The target was a putative auto-transporter adhesin head GIN domain-containing protein from Pedobacter, possibly just one domain of it. The site lay across a series of β-strands and their neighboring loops. All structures and effects on binding described here were computed, and none was checked by experiment.

Target sequence: MKTAIKTLIATSLTAIVLTSSAFTTFAKEKAPMGTTTAVKFNKIVVTGNANVVLVQGNREDINSYDANSEEGTSVVQKGYTLYINSTDNSTIYVNVKDLQRIDASNTATVRTRGNFDLAVLQIFLKDDAKANVNAKVGSLYTDISGYSDLKLSGSSKEHALVKNDVSKLNLNDFVIAKL

Starting design, a 67-residue minibinder: GIEELLKALAALKKAGQEEAAEELFHALFREIVKKQDEPDVTEEEQEEYNDAMRTAFAIVFGEDDDQ

The binder's second and third helices rested on the site. At one end the target offered Lys40, Lys43 and Tyr80, in the middle Arg101, Val120, Gln122 and Phe124, and at the other end Tyr141, Glu158 and Ala160.

The first mutant was F29Q + V33A + Q36S, all in helix 2. Phe29 had lain against the target's Gln122 and Tyr141, Val33 against Phe124, and Gln36 against Lys43, with hydrogen bonds to Arg101 and Gln122. It scored far below the starting design, and no reliable placement emerged. Shrinking three side chains on one face may have removed too much contact at once.

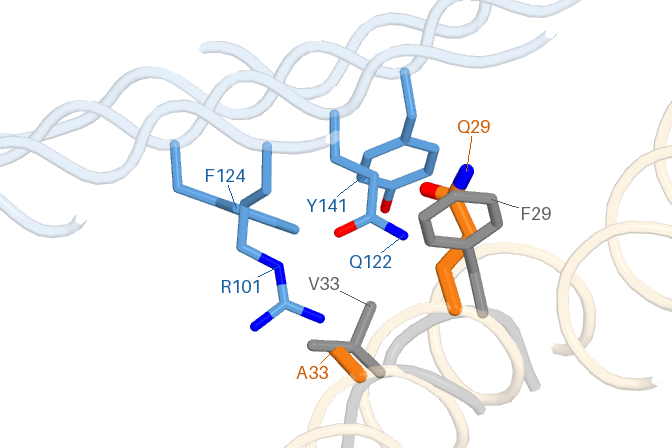
F29Q and V33A laid onto the earlier pose near target Arg101, Gln122, Phe124 and Tyr141, with old side chains gray, new ones orange and target residues blue. Here and below, any dashes link polar atoms that lie close in one sampled model; the discussion ignores those that don't recur across predictions.

In F25L + E31D + F57L, Phe25 had touched the target's Tyr141 and Ala160, Phe57 had covered Ser139 through Tyr141 plus Glu158 and Ala160, and Glu31 had no lasting partner. The change was predicted to impair binding severely. The binder shifted, with Leu25 reaching only Tyr141 and Leu57 only Tyr141 and Ala160. Leucine kept the hydrophobic character but probably lacked the breadth of a ring.

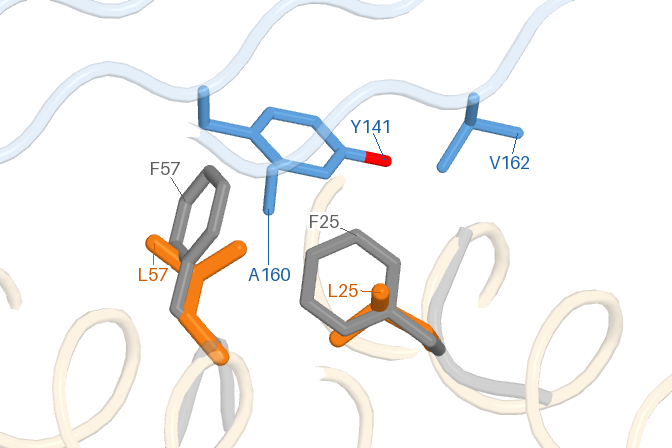
F57L and F25L by target Tyr141, Ala160 and Val162, with the old binder laid onto the new pose.

F29H + V33A + K34R again replaced the side chains meeting the target's Gln122, Tyr141 and Phe124, along with Lys34, which made no consistent contact. This mutant ranked much worse than the start and could not be placed with confidence. It shared V33A with the first mutant, but neither separated that mutation from the loss of Phe29.

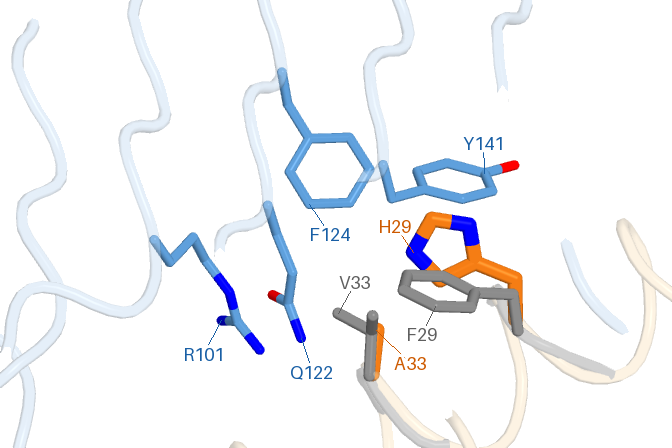
F29H and V33A laid onto the earlier pose beside target Arg101, Gln122, Phe124 and Tyr141.

Next came R30Y + K34R + Q46D. Arg30 had formed a salt bridge with the target's Asp143, while Gln46 in helix 3 had hydrogen-bonded to Lys43 and leaned on Tyr80. The mutant was inferior to the start by the score. In a shifted pose, Tyr30 met Phe124 and hydrogen-bonded to Asp143, Asp46 paired with Lys43, and Arg34 stayed free. Giving up the Asp143 salt bridge may have cost more than these contacts returned.

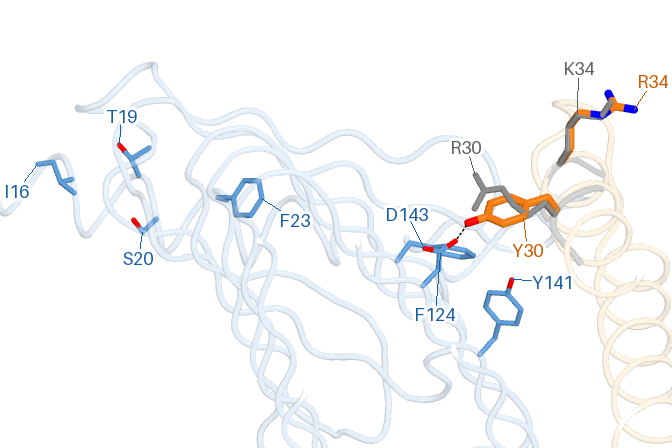
R30Y and K34R with target residues including Phe23, Phe124, Tyr141 and Asp143.

V33A on its own trimmed the helix 2 valine that sat against the target's Phe124. It scored far below the start. Ala33 still touched Phe124 and made a backbone hydrogen bond to Arg101, but the binder had moved. Among these neighbors, the valine's bulk may have helped set how the helix lay.

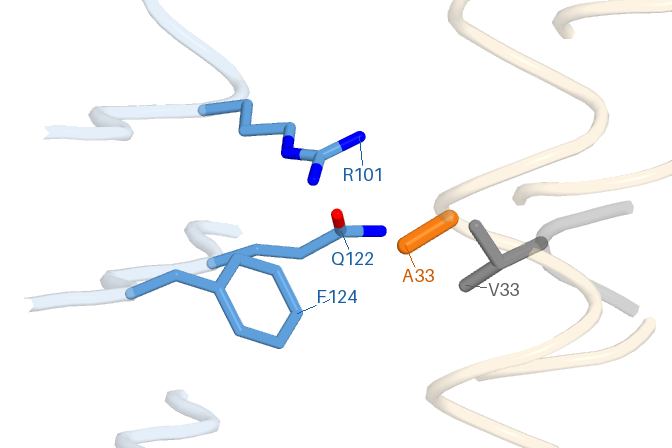
V33A beside target Arg101, Gln122 and Phe124.

F61A removed a ring near the end of helix 3 that had rested on the target's Ala160. The ranking was essentially unchanged, and the starting design was kept. The pose shifted and Ala61 only grazed Glu158, suggesting that this peripheral ring contributed little.

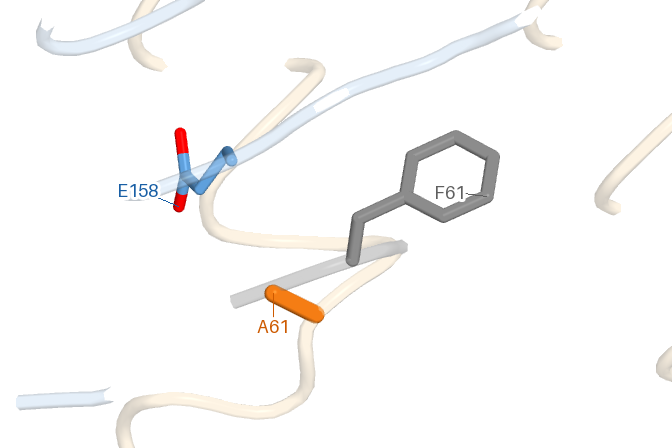
F61A near target Glu158, with the old binder laid onto the new pose.

F25A + E43T + F57I altered both phenylalanines on the target's Tyr141 and Ala160, together with Glu43, which had a salt bridge to Lys40 and a backbone hydrogen bond to Tyr80. The mutant ranked far worse than the start, with no dependable pose. It plausibly weakened both ends of the interface at once.

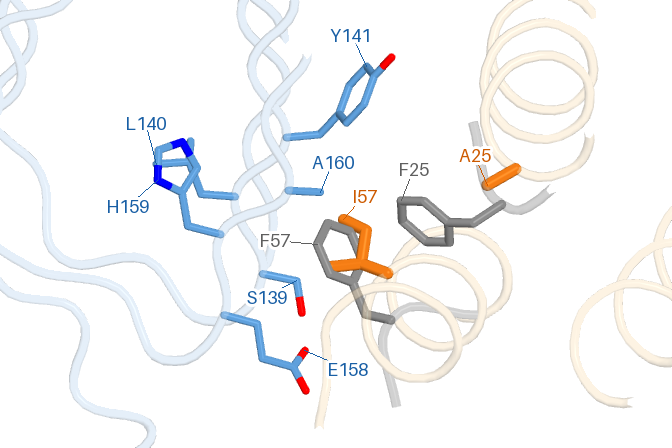
F57I and F25A with target Ser139, Leu140, Tyr141, Glu158, His159 and Ala160.

E19L exchanged a helix 2 glutamate that had no regular contact with the target. Binding was predicted to be impaired relative to the start. Leu19 found no partner either, though the pose moved, so the contacts did not explain the result.

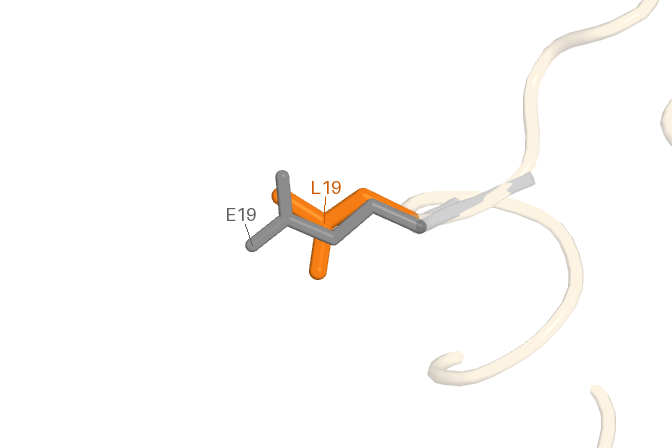
E19L, with the old binder laid onto the new pose and no target residue near enough to draw.

N50K replaced a helix 3 asparagine that had hydrogen-bonded to the target's Gln100. It scored above the start and became the best design so far. Lys50 formed a salt bridge with Asp98 and lay along Val120. As the binder shifted, its Met53 reached the target's Gln122 and its Phe61 reached Glu158, while its His26 left Val162. Lysine probably suited the spot because its carbon chain could cover the valine while its charged tip reached the aspartate.

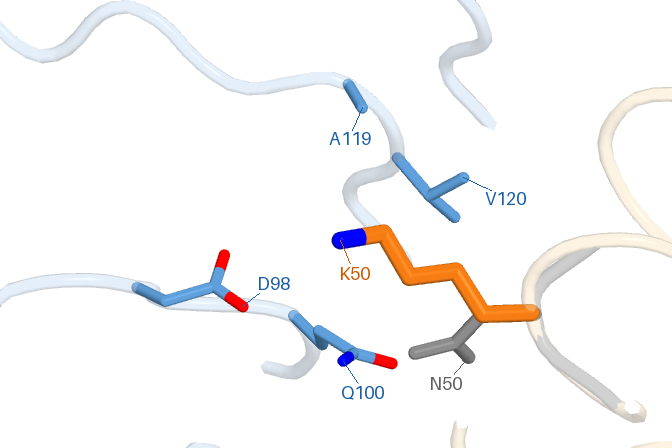
N50K among target Asp98, Gln100, Ala119 and Val120, with the old binder laid onto the new pose.

With Lys50 carried forward, the next mutant was F25Y + D40R + M53F. Phe25 had touched the target's Tyr141 and Ala160, Met53 had touched Gln122, and Asp40 in the binder's loop had no steady partner. It was greatly inferior to the N50K design by the score, and its placement was uncertain. Larger side chains might have crowded the interface, or the arginine might have been repelled by the target's lysines.

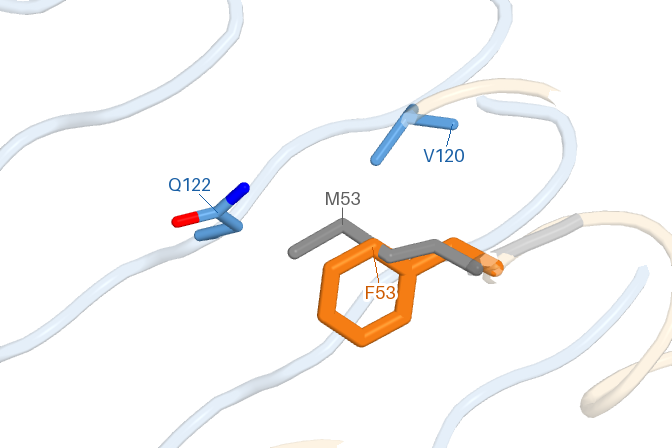
M53F laid onto the earlier pose by target Val120 and Gln122.

F29N + E43I + Q46A changed the ring on the target's Gln122 and Tyr141 and the two polar residues that engaged Lys40, Lys43 and Tyr80. It ranked far below the best design so far and yielded no trustworthy pose. Neither isoleucine nor alanine could pair with a lysine, which may have loosened that end of helix 3.

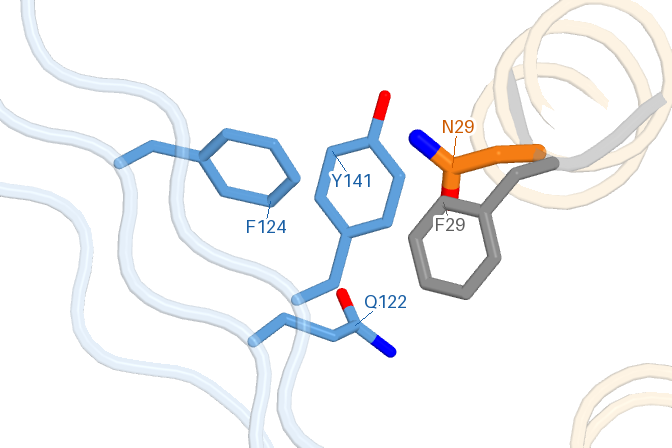
F29N laid onto the earlier pose near target Gln122, Phe124 and Tyr141.

F57N singled out the ring that spanned the target's Ser139 through Tyr141, Glu158 and Ala160. It was predicted to impair binding greatly. Asn57 touched only Ser139, the pose moved, and the binder's Phe61 lost the target's Glu158. Taken with the leucine and isoleucine mutants, this suggested that the patch needed a broad, nonpolar face.

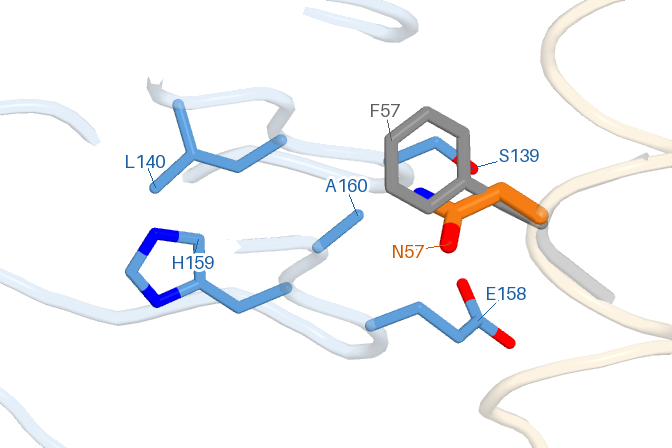
F57N by target Ser139, Leu140, Glu158, His159 and Ala160, with the old binder laid onto the new pose.

D40L + V41F + F61Y involved the unpaired Asp40, its loop neighbor Val41, which just brushed the target's Tyr80, and Phe61, which lay on Glu158 and Ala160. The mutant scored far below the N50K design and had no credible placement. Bulky hydrophobic residues may have disturbed the loop, although the tyrosine could not be ruled out.

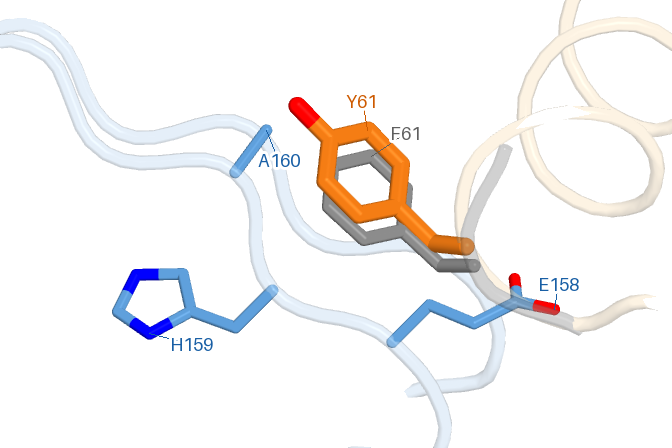
F61Y laid onto the earlier pose beside target Glu158, His159 and Ala160.

In F29N + Q46D + V60Q, Phe29 had met the target's Gln122 and Tyr141, Gln46 had met Lys43 and Tyr80, and Val60 had no persistent contact. This combination was predicted to improve binding, and all three mutations joined N50K in the best design so far. Asp46 formed a salt bridge with Lys43, hydrogen-bonded to Asn42 and stayed against Tyr80. Asn29 kept Tyr141, and Gln60 remained free. The binder's His26 regained the target's Val162 and its Val33 settled on Arg101 and Phe124, while its Gln36 lost the bond to Gln122. The new charge pair was an attractive explanation, but Q46D and F29N had each appeared in a poorer mutant, so neither could be credited alone.

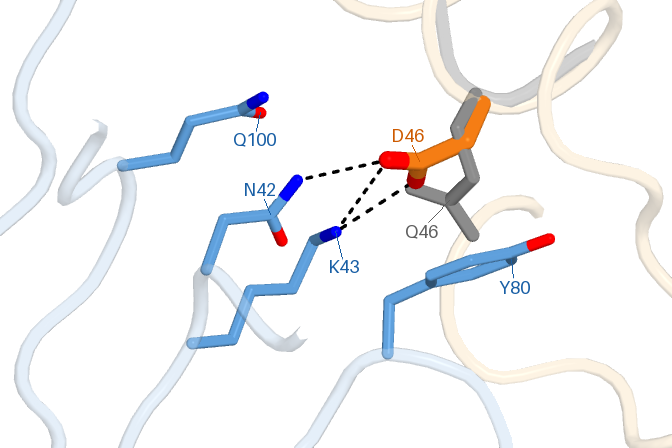
Q46D with target Asn42, Lys43, Tyr80 and Gln100.

On that background, F25E put a carboxylate in place of the ring against the target's Tyr141 and Ala160. It ranked far worse, and no convincing pose was found. Burying a charge there was probably costly, and the poor results of mutants carrying leucine, alanine or tyrosine also fitted a preference for phenylalanine.

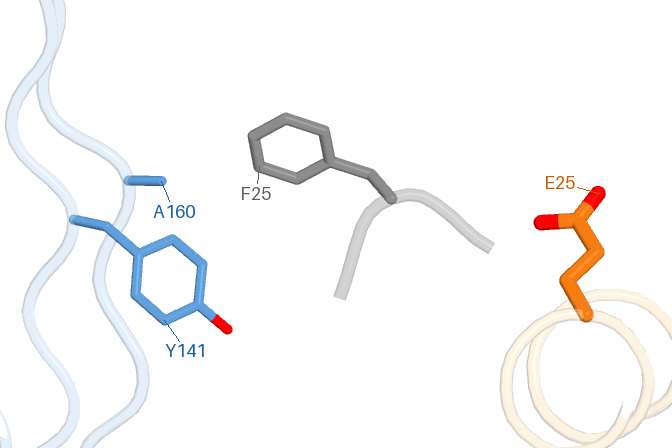
F25E laid onto the earlier pose by target Tyr141 and Ala160.

K13R + V33A + Q36S changed Lys13 in helix 1, which had no stable target contact, Val33, now on the target's Arg101 and Phe124, and Gln36, which touched Lys43 and hydrogen-bonded to Gln100. It was superior by the score to the best design so far, and all three mutations were kept. Ala33 retained both partners, Ser36 still touched Lys43, and Arg13 stayed out of the interface. The binder's Asn29 gained a backbone hydrogen bond to the target's Gln122 and its Asp37 a hydrogen bond to Thr81, while its Phe61 left His159. Smaller side chains may have let helix 2 settle closer. Because V33A had fared so poorly in the starting design, any such benefit presumably depended on the surrounding mutations.

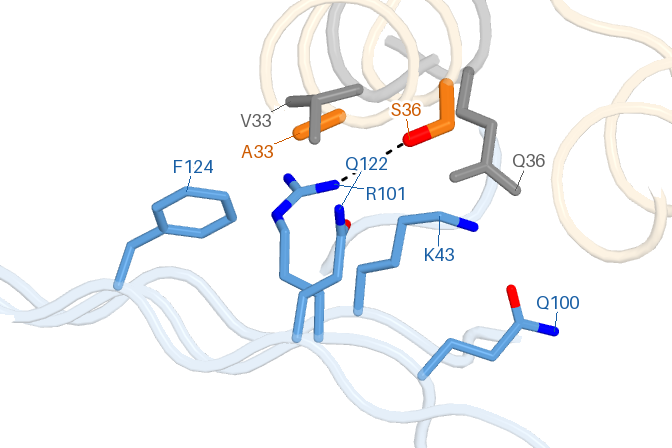
V33A and Q36S among target Lys43, Gln100, Arg101, Gln122 and Phe124.

That mutant was the best overall, ranking far better than the start with a confidently predicted interface. It carried K13R + F29N + V33A + Q36S + Q46D + N50K + V60Q.

Final design: GIEELLKALAALRKAGQEEAAEELFHALNREIAKKSDEPDVTEEEDEEYKDAMRTAFAIQFGEDDDQ

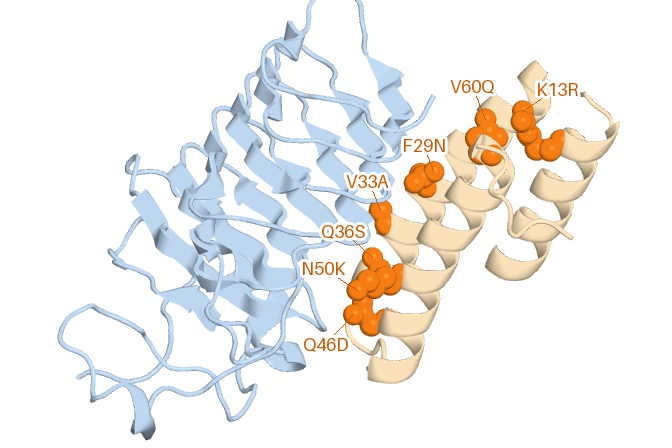
The final complex, with the target pale blue, the binder pale orange and side chains that differ from the start as orange spheres.

For this target, the predictions favored phenylalanines at binder positions 25 and 57, covering the target's Tyr141 and Ala160, with His26 alongside; the ring at 61 appeared dispensable. They favored a long, positive side chain at 50, reaching over Val120 to Asp98. The best design also set acidic residues at 37, 43 and 46 against the target's Arg101, Lys40 and Lys43, respectively, though none was tested alone. Small residues at 29, 33 and 36 were favored only in combination and with the helix 3 changes present. The things to avoid, by these predictions, were smaller or polar replacements at 25 and 57, an isolated truncation at 33 and, less certainly, loss of the acid at 43 or of Arg30, or added bulk at loop positions 40 and 41.